Q: The target is a phosphopantetheine-binding protein from Kribbella flavida, possibly one domain of a longer chain. The binder is a nanobody, and both chains are numbered sequentially as shown.
Target sequence: MEHLQQTWPDAFEETVRSLLPAYPAQQPLPPDASFRSVGLDSLGIMTLVMRLQQRFAVRFPPAVVAIANFETPAAAWRTVSAALDDNS
Starting nanobody: QVQLVESGGGLVQAGASLRLSCAASGSFSRSGAYQLGWYRQAPGKQRELVAAIYSLFIETNYADSVKGRFTISRDRAKNMVYLQMNSLKPEDTAVYYCNFQAYVGGRRTNSWGQGTQVTVSS

Modelled complex:
Amino acid sequence: MEHLQQTWPDAFEETVRSLLPAYPAQQPLPPDASFRSVGLDSLGIMTLVMRLQQRFAVRFPPAVVAIANFETPAAAWRTVSAALDDNS
Amino acid sequence: QVQLVESGGGLVQAGASLRLSCAASGSFSRSGAYQLGWYRQAPGKQRELVAAIYSLFIETNYADSVKGRFTISRDRAKNMVYLQMNSLKPEDTAVYYCNFQAYVGGRRTNSWGQGTQVTVSS
Repeated sequence: MEHLQQTWPDAFEETVRSLLPAYPAQQPLPPDASFRSVGLDSLGIMTLVMRLQQRFAVRFPPAVVAIANFETPAAAWRTVSAALDDNS
Repeated sequence: QVQLVESGGGLVQAGASLRLSCAASGSFSRSGAYQLGWYRQAPGKQRELVAAIYSLFIETNYADSVKGRFTISRDRAKNMVYLQMNSLKPEDTAVYYCNFQAYVGGRRTNSWGQGTQVTVSS
């Protein structure tokens, strides 16, 4: 039985799901699938960037604010995690 | 509340260039994340995206039919959005609308200008 869990906190999950109101609550967020495959386009991804900055109290450098760094749940969480490490 | 005012439309011959301007004012998105762009609507057709630019991303988005001919740009200091239209074709004839989009909660919202007519004669 696979016991592996998502590595991101509930706060991240909640923030992502706030932009996906039609995504089923019981369906896991696929870590490596594009946000576009679940209905979030460039404006939506950009909105997620700003909400993650607010929720985690981080500021992403302009060079980091790019679609590739936020294209999937896993990529977005890695980017937030890196910013949290630098914020200390 | 975002207000959008287009200008620069007109009647031109095929192959000509035209530059549209959009003055944007008011309260933009609280999060700072928003999209500005141009849509167009020909008679009897649905409104379609022409070009979009984003508040935070450097990427631009163009309809396939205008790639290489149209360029969207922005002057943040003047709160202006521009559409440079080169090599115009009769099929580019439409009312062009400046557009603002942002999320409120989980819902995408739209603000529209009044439109400016572009007519390209053959």
What surface does the nanobody use?

A: A largely oily helical face of the target, with L43, M46, V49 and M50 at its heart, D41 and V65 in nearby loops, and R51 adding a positive charge. In the starting model, the binder's CDR2 lays Y54, L56 and F57 over the oily part, F57 most broadly. From CDR1, A33 meets M46 and T47 while Q35 meets L43. In CDR3, Y103 covers L19, L43, G44 and T47, R108 forms a salt bridge with D41, and G105 makes a backbone hydrogen bond to R51. Structures and binding outcomes here are all computed; none has been measured. The starting design is the first incumbent, and a candidate replaces it only if predicted to bind better.

Q: Can you tell me whether R30D+R107T improves or worsens binding to the target?

A: Neither; the prediction is neutral, so the incumbent stays. R30 in CDR1 and R107 in CDR3 have no steady contact with the target, and neither do D30 and T107. Changing charge at these two places probably matters little because neither side chain is engaged.

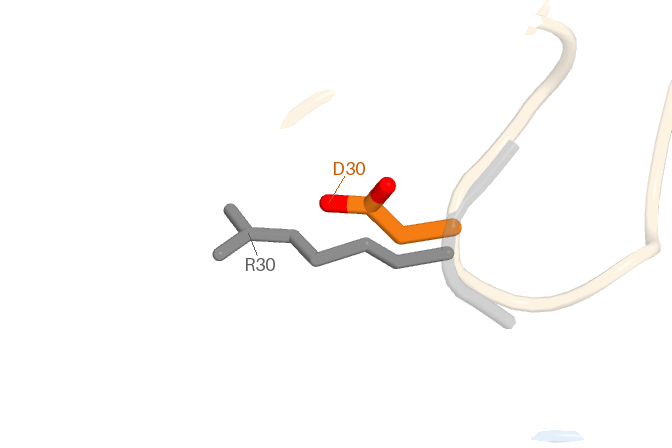
R30D in close-up, old side chain gray and new one orange, with no target residue near enough to be drawn. In every panel, a dashed line is a polar contact in that particular model; the text counts only contacts that most of the models share.

Q: Would Y54H+A102G+G106D be a step backward for this binder?

A: Yes, predicted binding worsens, and the incumbent stays. Y54 rests on the target's S42 and M46; H54 keeps only M46. G102 touches L43 as lightly as A102 did, while D106 loses G106's slight contact with S18 and P21. Q35 also lets go of L43, and Y103 of L19 and G44. Histidine's smaller, more polar ring may suit the oily surface less well, but the three substitutions can't be separated.

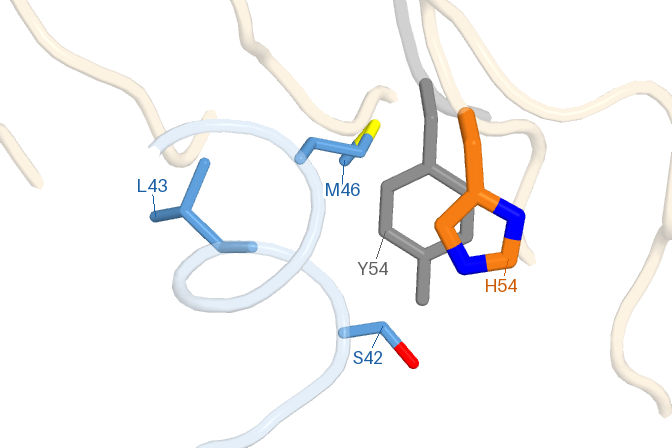
Y54H beside the target's S42, L43 and M46.

Q: Imagine a version of this binder that differs from the incumbent only by A33G+Y54R+Q101N. How would its affinity for the target compare?

A: Much lower, by prediction, so nothing carries forward. A33 had covered M46 and T47, Y54 had covered S42 and M46, and Q101 had grazed L43. The model finds no reliable placement for the candidate, so its new contacts can't be read. One plausible factor is arginine's charge, set where an aromatic ring had met oily M46.

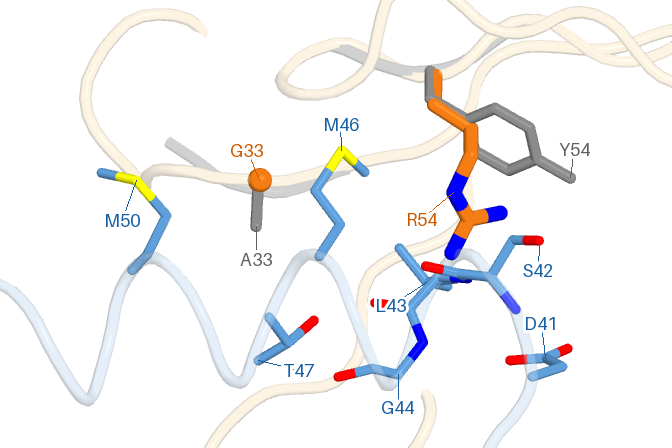
A33G and Y54R laid onto the earlier design's pose, near the target's S42, M46, T47 and M50.

Q: Should the L56M+R108P variant be considered a downgrade from the incumbent?

A: No, essentially a lateral move in the predictions; the incumbent stays. M56 keeps L56's contacts with M46 and M50 and adds V65. P108 loses R108's salt bridge with D41 and its packing on L43. Elsewhere, Q101 now packs on L43, and Y103 gains a hydrogen bond to D41 but leaves T47. The gains may offset the losses, with methionine a similarly oily stand-in for leucine.

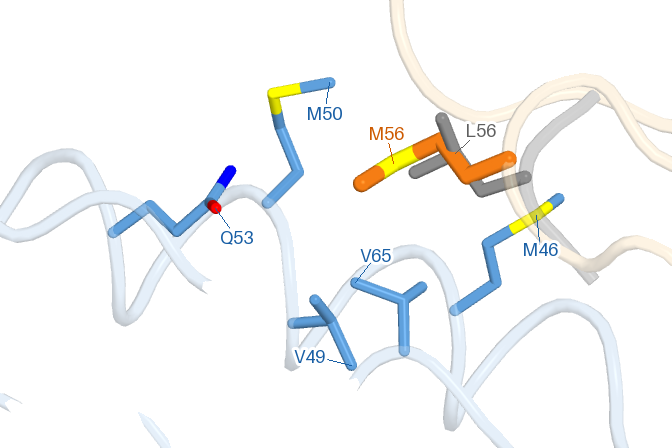
L56M beside the target's M46, M50 and V65.

Q: If Y54R+A102W were adopted, would it be worth keeping for binding purposes?

A: No, predicted binding declines with it, and the incumbent stays. R54 still lies against M46 and now hydrogen-bonds to S42. W102 only grazes L43, as A102 did, and E59 loses I67. The new hydrogen bond evidently isn't enough; arginine's charge may be a poor match for M46, though W102 could share the blame.

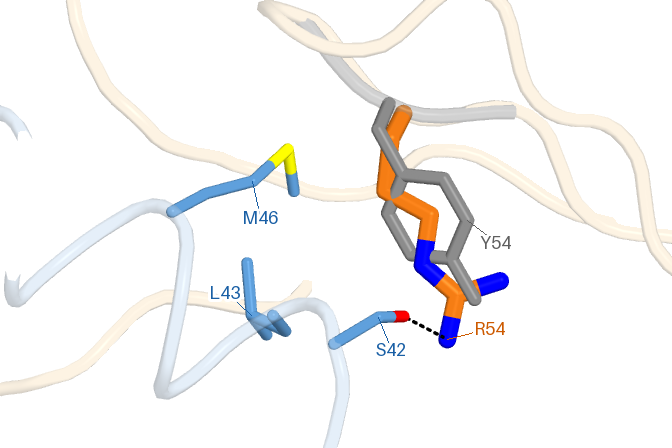
Y54R beside the target's S42, L43 and M46.

Q: Classify the Q35T+R108I variant as affinity-enhancing, affinity-reducing or neutral toward the target.

A: Affinity-reducing, by prediction; it is not adopted. T35 only grazes L43 and M46, where Q35 packed firmly on L43. I108 keeps the L43 contact but, being uncharged, cannot keep the salt bridge with D41. Y103 leaves L19 and G105's backbone bond to R51 disappears, despite new CDR2 contacts with A66 and I67. Losing the salt bridge can't be the whole story, since R108P lost it too in a neutral candidate.

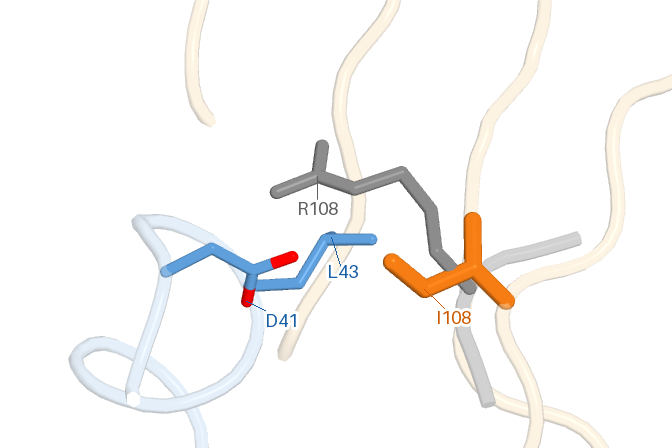
R108I near the target's D41 and L43, with the old binder laid onto the new pose.

Q: Can you tell me whether S31N+F57P improves or worsens binding to the target?

A: It worsens it, and by a large margin in the predictions, so the incumbent stays. S31 had only brushed M50 and Q54, but F57 spread across I45, M46, V49, V65, A66 and I67. The candidate's pose is too uncertain to show what replaces them. Proline is smaller than phenylalanine and has no aromatic ring, so it probably can't fill that broad oily contact.

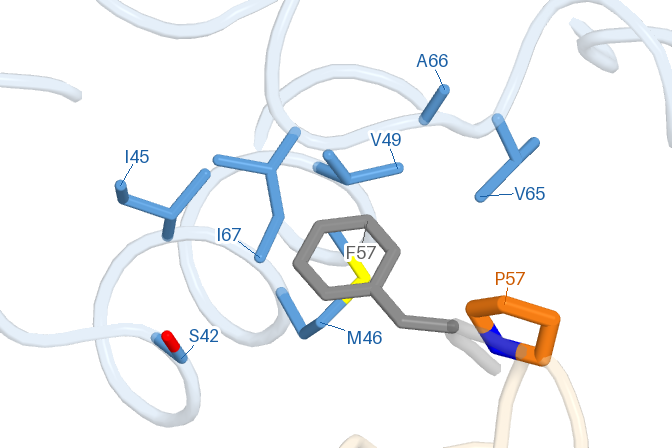
F57P among the target's I45, M46, V49, V65, A66 and I67.

Q: Would Y54I+Y103P be a step backward for this binder?

A: Yes, binding is predicted to worsen, and the incumbent stays. I54 holds S42 and M46 and adds L43, yet P103 merely grazes L43 and T47, where Y103 had packed on both as well as on L19 and G44. Q35 loses L43, L56 loses M46, and G105's bond to R51 goes; small gains by S55 and E59 don't compensate. The smaller, non-aromatic proline is a likely contributor.

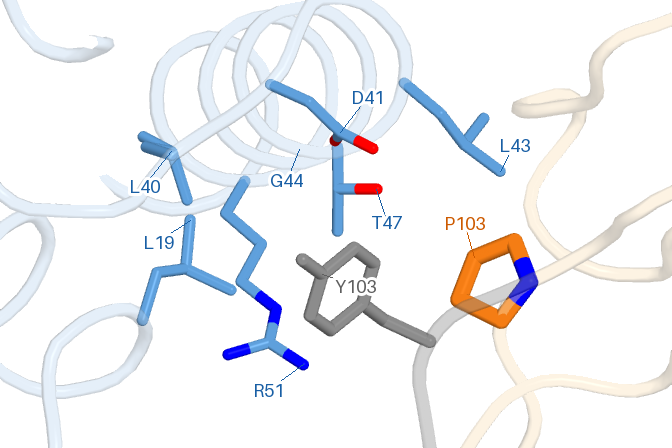
Y103P near the target's L19, L43, G44 and T47.

Q: Imagine a version of this binder that differs from the incumbent only by E59M+A102V. How would its affinity for the target compare?

A: Higher, by prediction, so both substitutions carry forward into a new incumbent. The contacts don't explain why: M59 gives up E59's packing on I67 for a light touch on S42, and V102 grazes L43 just as A102 did. Nor can the gain be assigned to either substitution.

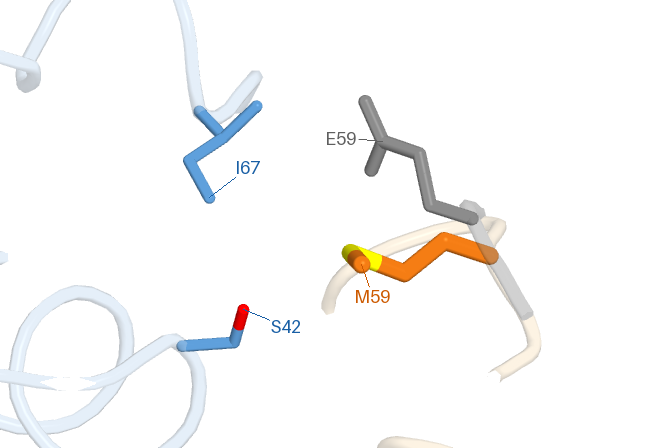
E59M near the target's S42 and I67.

Q: Should the Q35S+Y103W+R108S variant be considered a downgrade from the incumbent?

A: Yes, a severe one in the predictions, and the incumbent stays. Three contact residues change together: Q35 on L43, Y103 on L19, L43, G44 and T47, and R108 paired with D41. No dependable pose emerges, so the new contacts are unknown. Serine is short and uncharged, so S108 could not restore the salt bridge; how much W103 or S35 adds to the damage is unclear.

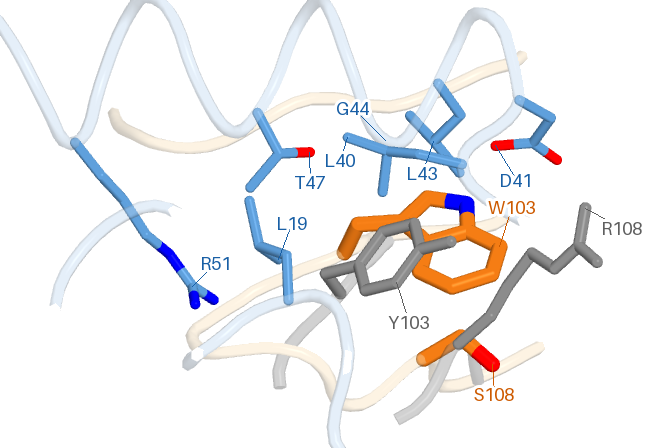
Y103W and R108S laid onto the earlier design's pose, near the target's D41, L43 and T47.

Q: If Q35V+Y54W were adopted, would it be worth keeping for binding purposes?

A: No, predicted binding drops sharply, so the incumbent stays. Yet V35 still packs on L43, and W54 holds S42 and M46 while adding L43. The only listed loss is F57's contact with I45. That seems too little to account for so large a drop, so the contacts leave this result unexplained.

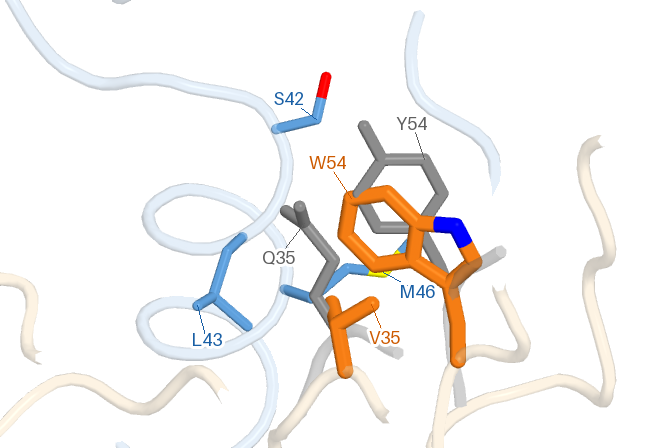
Q35V and Y54W beside the target's S42, L43 and M46.

Q: Classify the L56A+Y103L variant as affinity-enhancing, affinity-reducing or neutral toward the target.

A: Strongly affinity-reducing, by prediction; the incumbent stays. A56 keeps M46 but loses M50, and L103 keeps L43 and T47 but loses L19 and G44. G105's backbone bond to R51 is gone too. Both new side chains are smaller than the ones they replace, which probably leaves the surface less well covered.

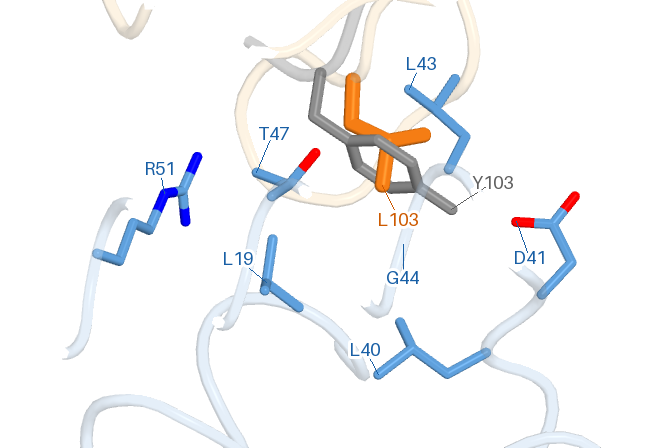
Y103L near the target's L19, L43, G44 and T47.

Q: Can you tell me whether R30D+Y54F+Q101G improves or worsens binding to the target?

A: It improves it, by prediction, and all three substitutions carry forward. F54 keeps S42 and M46 and adds L43. D30 still has no steady contact, and G101 grazes L43 as Q101 did. Elsewhere A33 reaches M50, M59 regains I67 and Y103 packs on D41. Phenylalanine keeps the aromatic ring without tyrosine's polar hydroxyl, which may suit this oily patch, though the gain belongs to the trio.

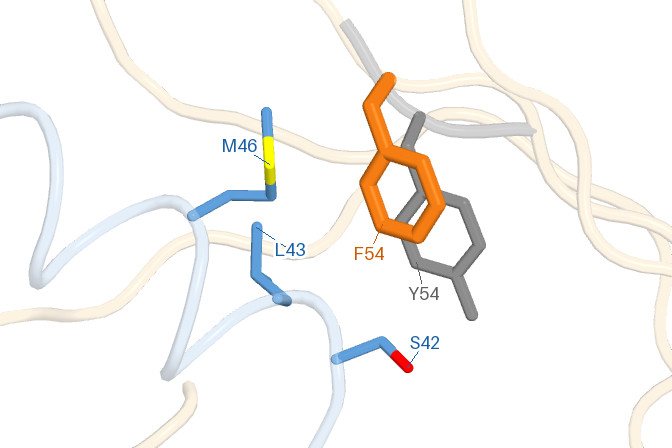
Y54F beside the target's S42, L43 and M46.

Q: Would N61Q+G101Y+Y103W be a step backward for this binder?

A: Yes, a large one in the predictions, and the incumbent stays. Y103 now packs on L19, L40, D41, L43, G44 and T47 and hydrogen-bonds to D41, while N61 and G101 only graze S42 and L43. The candidate has no trustworthy pose. Bulky Y101 and W103 may crowd CDR3, but that remains a guess.

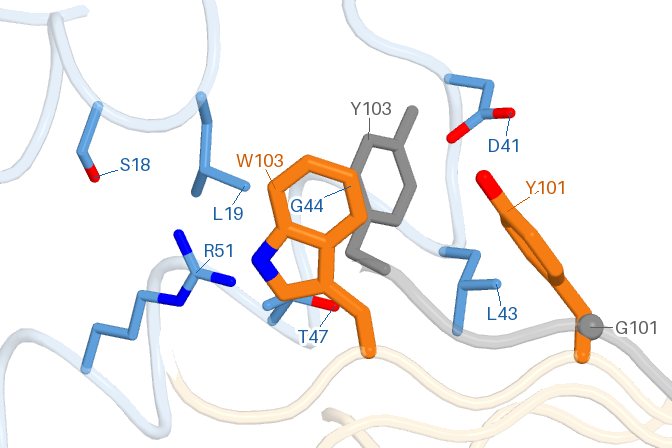
G101Y and Y103W laid onto the earlier design's pose, near the target's L19, D41, L43 and G44.

Q: Imagine a version of this binder that differs from the incumbent only by S55E+G101A. How would its affinity for the target compare?

A: Higher, by prediction, so both substitutions carry forward. The contacts don't show why. E55, like S55, has no steady contact, and A101 grazes L43 as G101 did. F54 even loses S42, and M59 loses I67.

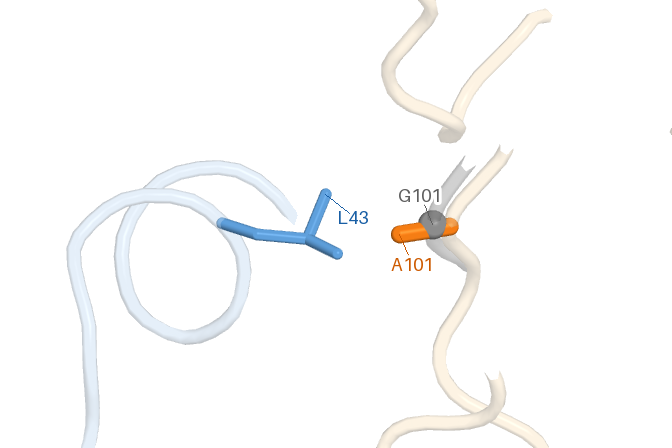
G101A beside the target's L43.

Q: Should the A33M+G106R variant be considered a downgrade from the incumbent?

A: Yes, a steep one by prediction, and the incumbent stays, although the new side chains touch more. M33 packs on L43, M46, T47 and M50, where A33 met only M50. G106 had shared a backbone-to-backbone hydrogen bond with S18; R106 packs on S18 and P21, and its side chain bonds to the backbone of L20 and P21. Y103, however, loses L40 and D41. The added bulk may disturb a close fit.

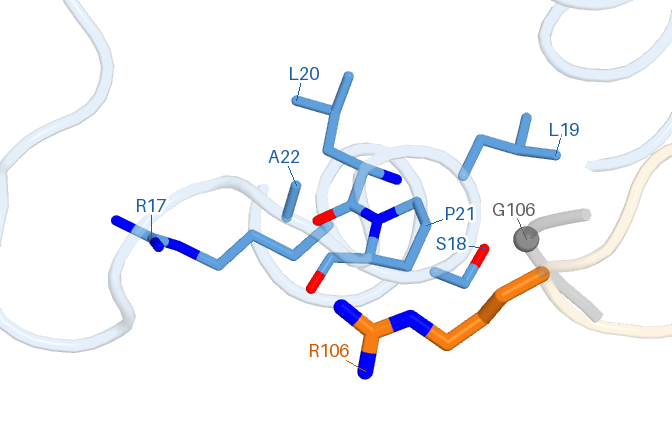
G106R near the target's S18, L20 and P21.

Q: If A33F+Q35L were adopted, would it be worth keeping for binding purposes?

A: No, predicted binding falls heavily, and the incumbent stays. A33 packs on M50 and Q35 on L43, but the candidate's placement is too unsure to compare. Phenylalanine is far larger than alanine and may not fit there; L35's share is unknown.

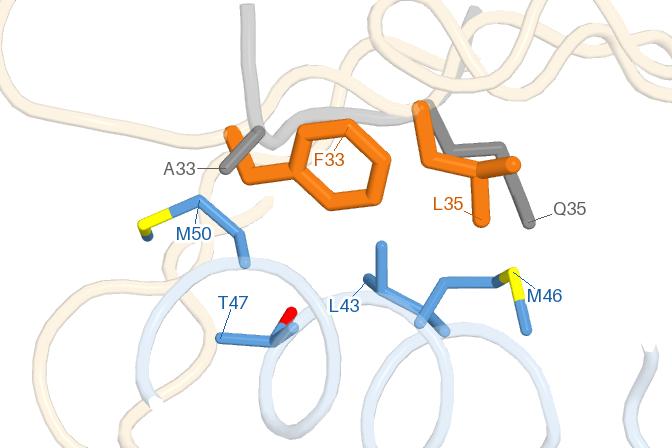
A33F and Q35L laid onto the earlier design's pose, near the target's L43, M46 and M50.

Q: Classify the Y103G+R108W variant as affinity-enhancing, affinity-reducing or neutral toward the target.

A: Strongly affinity-reducing, by prediction; the incumbent stays. Y103 covers L19, L40, D41, L43 and G44 and hydrogen-bonds to D41, while R108 pairs with D41 and packs on L43. No reliable pose shows what follows. Glycine has no side chain to cover that surface, and tryptophan has no charge to pair with D41, so both probably hurt.

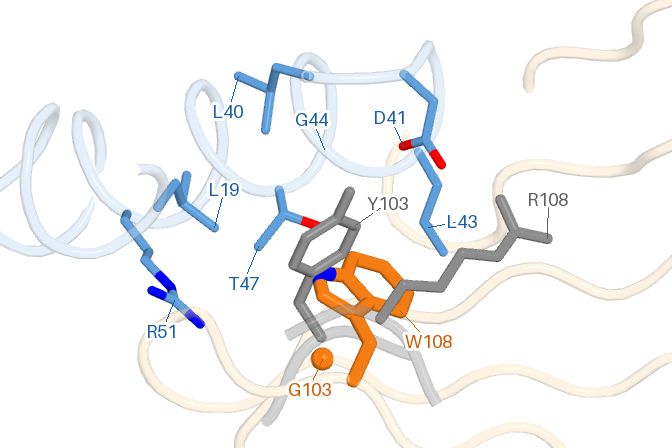
Y103G and R108W laid onto the earlier design's pose, near the target's L19, D41, L43 and G44.

Q: Which design stands at the end, and what does this target want from a binder?

A: The best is the incumbent formed by S55E+G101A, predicted to bind far better than the start. It carries R30D, Y54F, S55E, E59M, Q101A and A102V.
Final nanobody: QVQLVESGGGLVQAGASLRLSCAASGSFSDSGAYQLGWYRQAPGKQRELVAAIFELFIMTNYADSVKGRFTISRDRAKNMVYLQMNSLKPEDTAVYYCNFAVYVGGRRTNSWGQGTQVTVSS

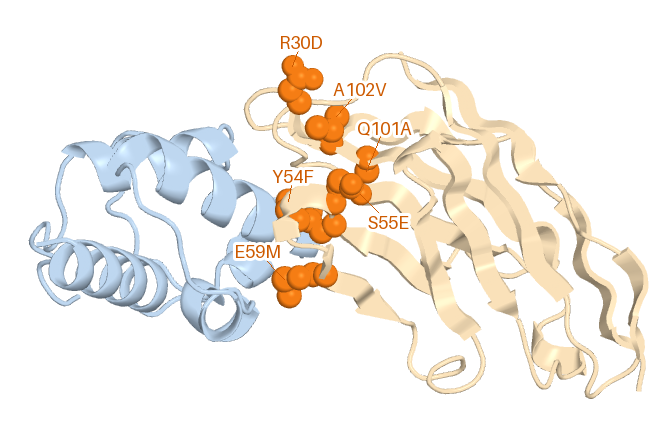
The whole final complex, target pale blue and binder pale orange, with side chains that differ from the start as orange spheres.

Q: Which lessons hold across the candidates?

A: The predictions favor an oily CDR2 over M46, M50 and V65: phenylalanine at 54 and 57, leucine or perhaps methionine at 56. At 54, histidine, arginine, isoleucine and tryptophan all appear in losing candidates. They also favor tyrosine at 103, where proline, leucine, tryptophan and glycine all accompany losses. Small residues look safest at 33 and 106, and glutamine at 35. Arginine at 108 pairs with D41, but its need is less certain, since proline there came with a neutral result. Position 30 seems tolerant of charge. The benefits seen with M59, E55, V102 and A101 lack a clear contact-based reason. Avoid trimming the 57 and 103 side chains or adding bulk at 33. Because every candidate combined substitutions, these remain leanings about positions, not proof for any single change.